# Minibinder recognition of a PadR family regulator

A tyrosine near the start of a helix marks the site studied here, on a PadR family transcriptional regulator from Bryobacteraceae. Beside it lie a second helix and a pair of strands rich in arginine. All structures are computed, and every statement about binding is a prediction from the modelled interface, not a measurement.

Target sequence: MAAPPKPVDILQGTLNMMILQILLPGKANGYEIAKLIEQRSDELLQVDHGSLYPALRRLESKQLIKAEYEVSPTNRRARYYSLTPAGRKQVALEHSRWQTLVHAITRVMRPA

Starting binder: SENFGKMLKEIKARFKRLAKKGPPTPEEFRKLIKALRDLRIMIHDYEPSPEDRKIMAQAKKFKKKLKKEAAKV

Predicted complex (target, then binder):
Amino acid sequence: MAAPPKPVDILQGTLNMMILQILLPGKANGYEIAKLIEQRSDELLQVDHGSLYPALRRLESKQLIKAEYEVSPTNRRARYYSLTPAGRKQVALEHSRWQTLVHAITRVMRPA
Amino acid sequence: SENFGKMLKEIKARFKRLAKKGPPTPEEFRKLIKALRDLRIMIHDYEPSPEDRKIMAQAKKFKKKLKKEAAKV
Repeated sequence: MAAPPKPVDILQGTLNMMILQILLPGKANGYEIAKLIEQRSDELLQVDHGSLYPALRRLESKQLIKAEYEVSPTNRRARYYSLTPAGRKQVALEHSRWQTLVHAITRVMRPA
Repeated sequence: SENFGKMLKEIKARFKRLAKKGPPTPEEFRKLIKALRDLRIMIHDYEPSPEDRKIMAQAKKFKKKLKKEAAKV
């Protein structure tokens, strides 16, 4: 039986593009975003508060996502995030940039 | 309700039960640490309150404790 894979560190700068990708189908709160990143990466990535919240704040300040509030059953406001039109456009740009970076690094890592 | 204090207490109680049988396994530590991480993210999804800030800090402290305990196993 294979051992469960060990989590790897999220590469700096990649969390933003994953958040944007996760939000393509619709709005989600921070917990849902974190769970989907973890699930879709087969638990190889771990998302915590210290990285997730600053990333969401930065995306919001760049107007790539927006926060909307819904009243929970306990009458508390819960924050949900959705893509703006700029955010939807940014997903493709981030994916292209990532593919270029992967290609470049792969060439460096090839044996001489 | 989102009773985050109760959720934290339940996570702590789970650790105590597991620890009575000897040190928790690496997998059991991982699950406890994940539960604390998830709790902190859930708290952040709501409007901040003084109570929520206290629970957030307590969860952070307990997570650090569990990571130190896990390193000994």

The 73-residue minibinder lays its second helix against that tyrosine, target Y31, and nearby H49, while the following loop meets target R76 to R79. All mutations are in the binder, each variant being built on and compared with the best design so far.

## 1. K34→Y, D38→N and R40→N

Should the binder carry K34→Y, D38→N and R40→N, its predicted affinity will fall sharply. In the second helix, K34 originally pairs with target E38, D38 lies against target Y31, and R40 against target H49. With these charges removed, the model cannot place the binder reliably, and no single mutation can be blamed.

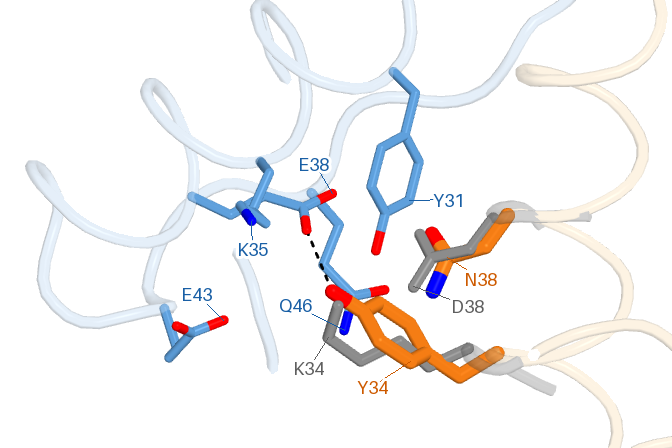
K34→Y and D38→N near target Y31, K35 and E38, with old side chains gray, new ones orange and target residues blue. Each close-up shows one of several predicted models, with close polar atoms joined by dashes; some don't hold up in repeat predictions, and the text doesn't count them.

## 2. R37→S

In the R37→S variant, the binder's modelled hold is much stronger. The second-helix arginine forms a salt bridge with target E38 and lies along the Q46–D48 loop. Serine gives up the bridge, stays against D48 and hydrogen-bonds to the backbone of H49, while binder K34 takes over the contacts with Q46 and V47. A small polar residue may let the helix settle more comfortably. This becomes the best design so far.

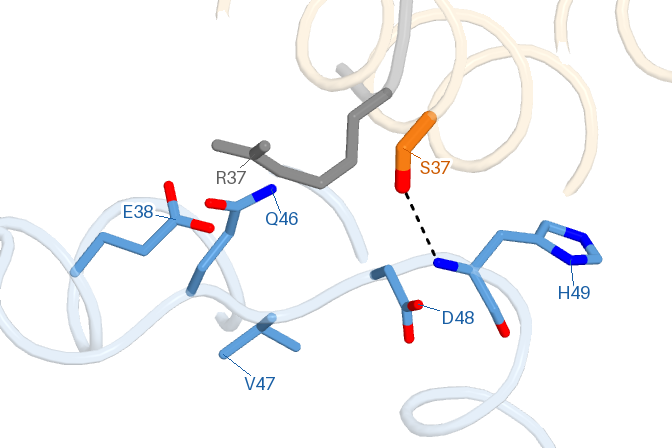
R37→S beside target E38 and Q46 to H49.

## 3. M42→F, D45→N and D52→F

For the variant with M42→F, D45→N and D52→F, predicted binding deteriorates greatly. Beforehand, M42 rests on target Y31, D45 hydrogen-bonds to the target backbone at G30 and Y31, and third-helix D52 pairs with target R76. Afterwards no dependable pose emerges. Carboxylates suit both exposed backbone amides and arginines, so losing them may matter, as may the added bulk.

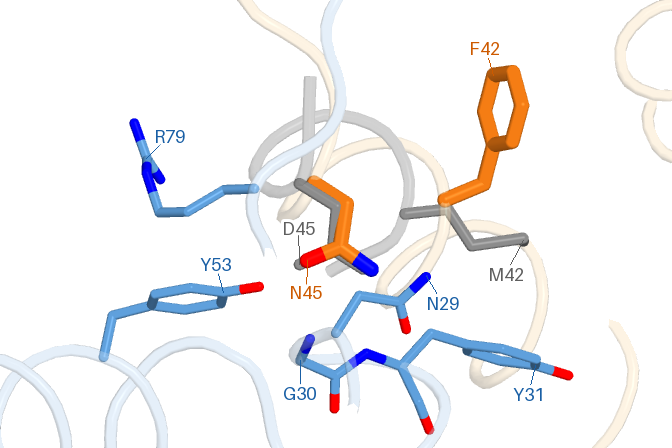
D45→N and M42→F, overlaid on the earlier pose near target G30, Y31 and R79.

## 4. E27→Y and S37→R

Should the binder carry E27→Y and S37→R, its affinity is expected to fall. Position 27, previously free of the target, now touches its P4. The restored arginine hydrogen-bonds to target Q46 but lacks serine's bond to the H49 backbone, and binder K34 loses its bond to V47. This agrees with a preference for serine, although the tyrosine may contribute.

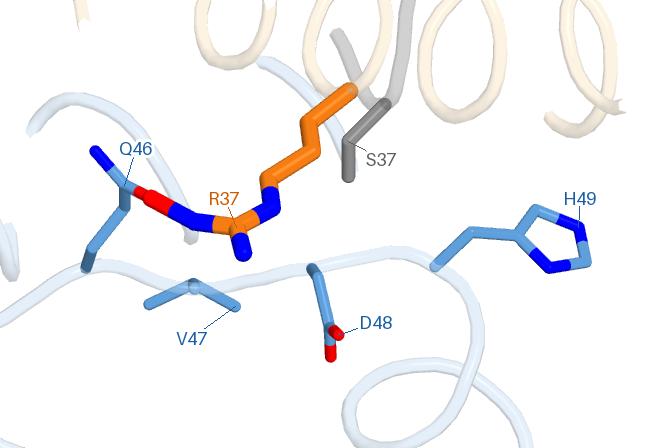
S37→R beside target Q46 to H49.

## 5. E47→D

In the E47→D variant, the predicted hold is weaker. This loop glutamate forms a salt bridge with target R77, and its backbone hydrogen-bonds to R76 and R77. Aspartate keeps the bridge and touches target Y69, but the backbone bonds disappear. The shorter side chain perhaps reaches its partner only by pulling the loop out of register.

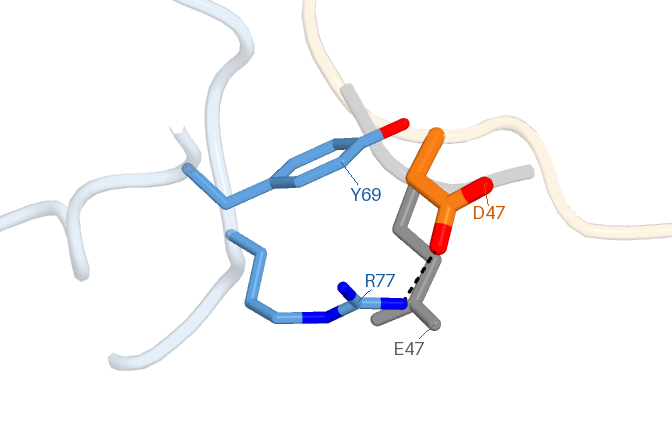
E47→D beside target Y69 and R77.

## 6. S1→Q

For the S1→Q variant, predicted binding persists essentially unchanged. Neither residue makes lasting contact from the binder's N-terminus, and serine stays.

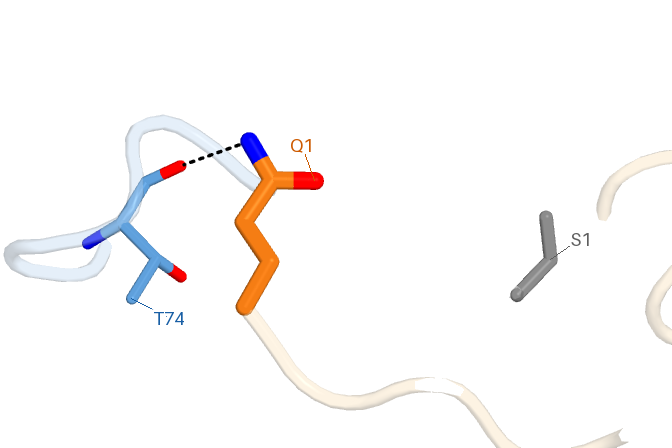
S1→Q near target T74, with the old binder overlaid on the new pose.

## 7. Y46→V

Should the binder carry Y46→V, its computed affinity will hold roughly steady. The loop tyrosine lies against target R76 and A78, whereas valine reaches only R76. The ring appears dispensable, but the mutation is not carried forward.

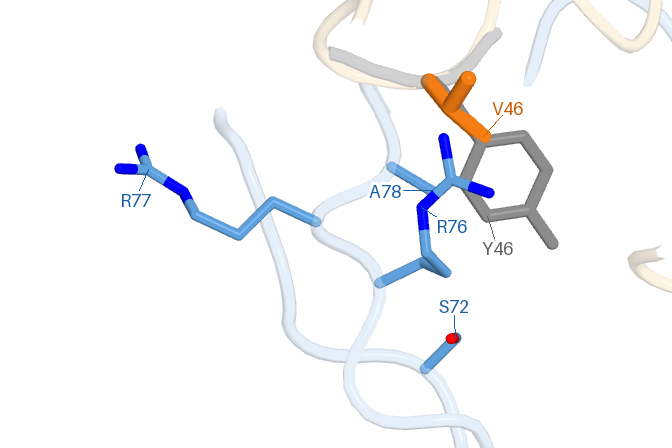
Y46→V beside target R76 and A78.

## 8. K34→Y and S37→D

In the variant with K34→Y and S37→D, the modelled hold is weaker. Tyrosine hydrogen-bonds to target K35 and E38 but loses lysine's salt bridge and its bond to the V47 backbone. Aspartate retains serine's bond to H49, yet brings negative charge next to target D48. That repulsion is a plausible, though unisolated, cause.

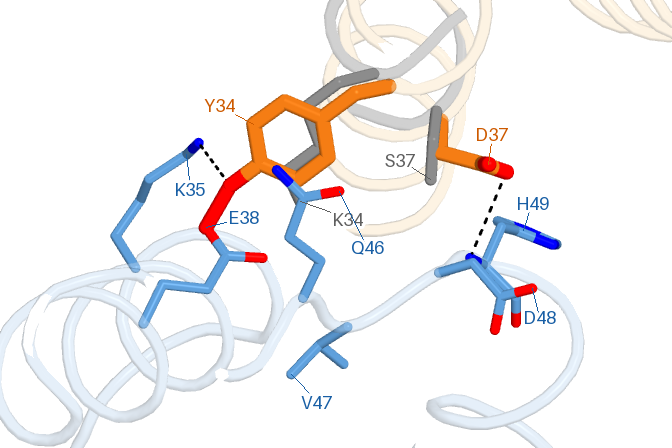
K34→Y and S37→D near target K35, E38 and D48.

## 9. E27→A and E47→L

For the variant with E27→A and E47→L, predicted binding deteriorates markedly. Position 27 stays off the target. Leucine lies against target Y69 and R77 and keeps the backbone pairing with R77, but loses the salt bridge and the bond to R76. Alongside the aspartate result, this suggests that position 47 needs both charge and reach.

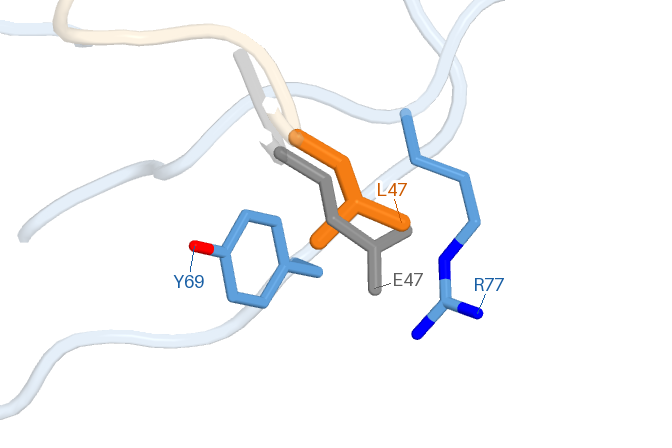
E47→L beside target Y69 and R77.

## 10. E27→R and R30→Y

Should the binder carry E27→R and R30→Y, its expected affinity will fall steeply. In the second helix, R30 rests on target P7, whereas neither new residue finds a steady partner. The pose shifts, breaking the bond from binder K34 to target V47 and the salt bridge from binder D38 to target K35. The contacts do not reveal which mutation moves it.

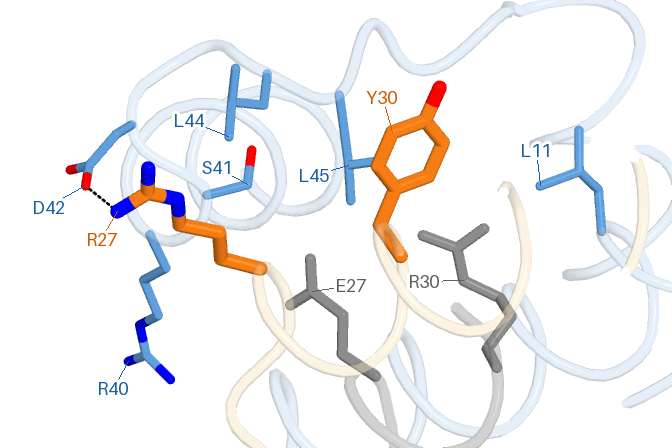
R30→Y and E27→R near target L11, R40 and D42, with the old binder overlaid on the new pose.

## 11. F4→E, K34→N and D45→H

In the variant with F4→E, K34→N and D45→H, the predicted hold is far weaker. First-helix F4 only grazes target R76, but K34 and D45 each hold a cluster of polar contacts. No trustworthy pose remains. Histidine may fit poorly against the target backbone at G30, and a charge at position 4 could disturb the binder's own fold.

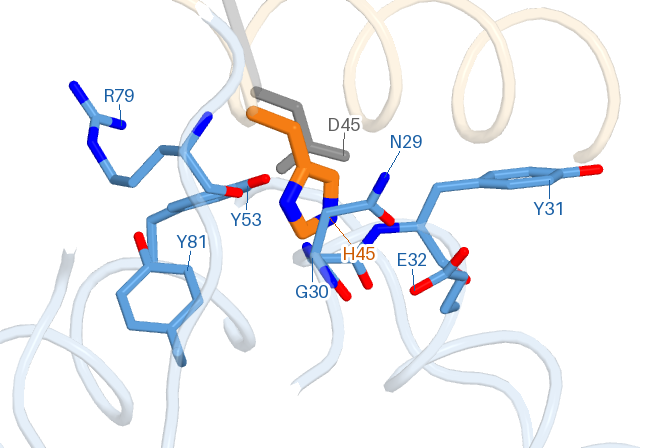
D45→H, overlaid on the earlier pose near target G30, Y31, Y53 and R79.

## 12. K34→H and K68→A

For the variant with K34→H and K68→A, predicted binding improves. Lysine 34 pairs with target E38 but sits near the like-charged K35. Histidine hydrogen-bonds to E38 and Q46, and binder R30 also gains a bond to Q46. A largely neutral ring plausibly keeps polar contact without the repulsion. Third-helix position 68 makes no contact either way, though its contribution is not separated. Both mutations enter the best design so far.

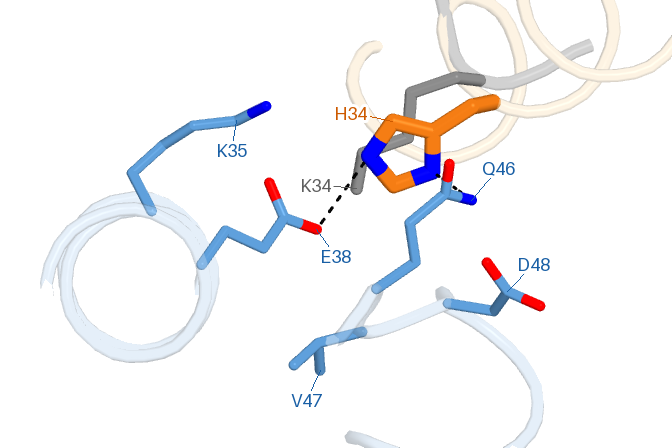
K34→H among target K35, E38 and Q46.

## 13. E2→Q, R40→I and E47→D

Should the binder carry E2→Q, R40→I and E47→D, its modelled affinity will fall. Near the N-terminus, glutamine loses glutamate's hydrogen bond to target T74. Isoleucine still touches target H49, but binder H44 no longer bonds to it. D47 again keeps its salt bridge while losing the backbone bonds, and new contacts from binder Y46 and K63 apparently fail to compensate.

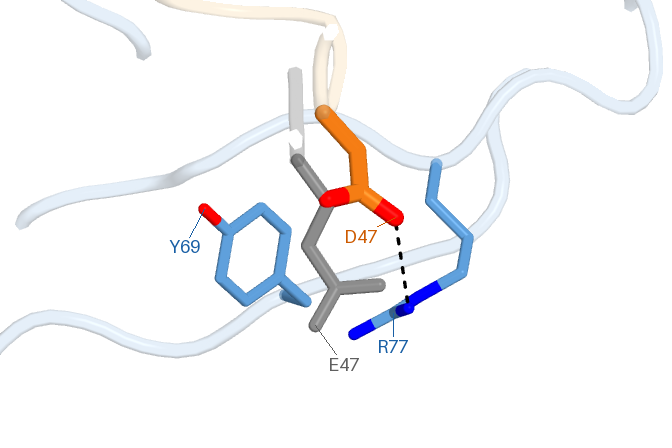
E47→D beside target Y69 and R77.

## 14. K16→R, Y46→L and K63→M

In the variant with K16→R, Y46→L and K63→M, the computed hold is stronger. Positions 16 and 63, in the first and third helices, make no steady target contact before or after. Leucine keeps only R76 of tyrosine's partners, target S72, R76 and A78. Binder H34 gains a bond to target D48, and binder D45 trades contacts at target N29 to Y31 for packing against Y53 and R79. This reseating may help, but cannot be assigned to one mutation. All three join the best design so far.

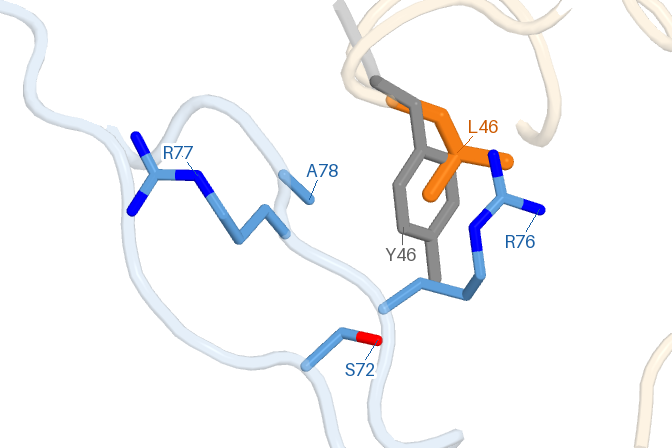
Y46→L beside target S72, R76 and A78.

## 15. I41→L and M56→L

For the variant with I41→L and M56→L, predicted binding deteriorates. Second-helix I41 nestles among target G30, Y31, D48, H49, L52 and Y53. Leucine retains only Y31, H49 and Y53, suggesting that isoleucine's branching fits better. In the third helix, L56 loses methionine's faint contact with H49.

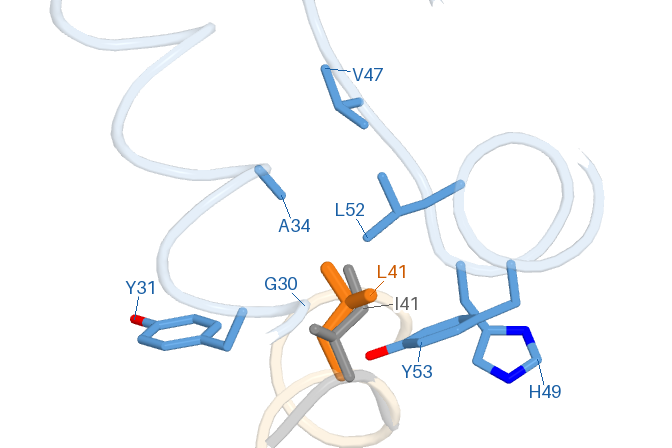
I41→L among target G30, Y31, H49, L52 and Y53.

## 16. I41→R, H44→F and M56→Y

Should the binder carry I41→R, H44→F and M56→Y, its predicted affinity will fall sharply. Arginine leaves target G30 and L52 and pairs with E38, close to the like-charged K35. F44 keeps histidine's packing but cannot hydrogen-bond to target H49, which Y56 now does. Binder H34 and S37 both lose target D48. The new polar contacts seem a poor exchange for a filled hydrophobic pocket.

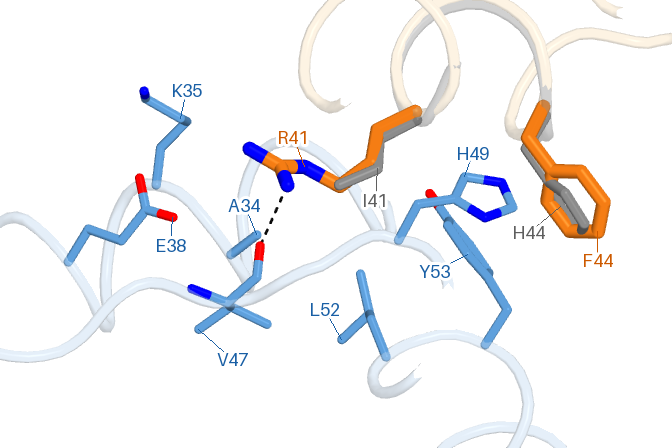
I41→R and H44→F near target K35, E38, H49 and Y53.

## What the target favors

The best design overall is variant 14, carrying K16→R, K34→H, R37→S, Y46→L, K63→M and K68→A. It is predicted to bind far better than the starting design, with a confidently modelled interface.

Final binder: SENFGKMLKEIKARFRRLAKKGPPTPEEFRKLIHALSDLRIMIHDLEPSPEDRKIMAQAKKFMKKLKAEAAKV

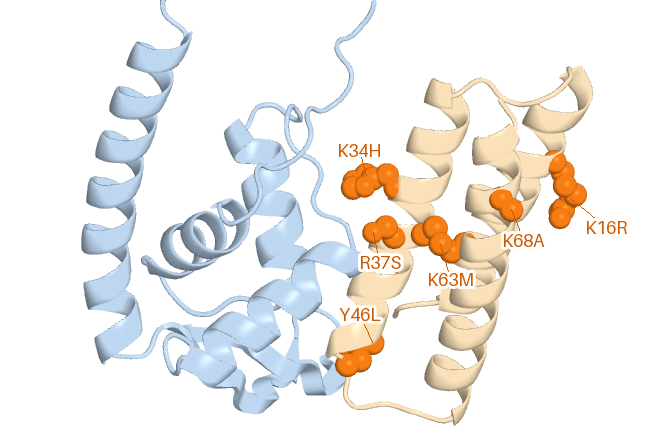
The final complex, with the target pale blue, the binder pale orange and side chains that differ from the start as orange spheres.

The predictions favor a hydrophobic centre, with binder I41 between target Y31, L52 and Y53, flanked by M42 and H44. Along the target's Q46–H49 stretch they favor a small, neutral hydrogen-bonding residue at binder position 37, the clearest single gain, and probably histidine at 34. Toward the target's strands they favor acids: D45 bonding to G30, Y53 and Y81, E47 reaching R77, and D52 facing R76. Of these, only E47 is tested alone. Binder position 46 accepts aliphatic residues, and position 1 appears indifferent.

The predictions discourage shortening or neutralizing binder E47, placing arginine or aspartate at 37, and reshaping or charging position 41. Replacing R30 or D45 also looks risky, although that evidence comes only from combined mutations.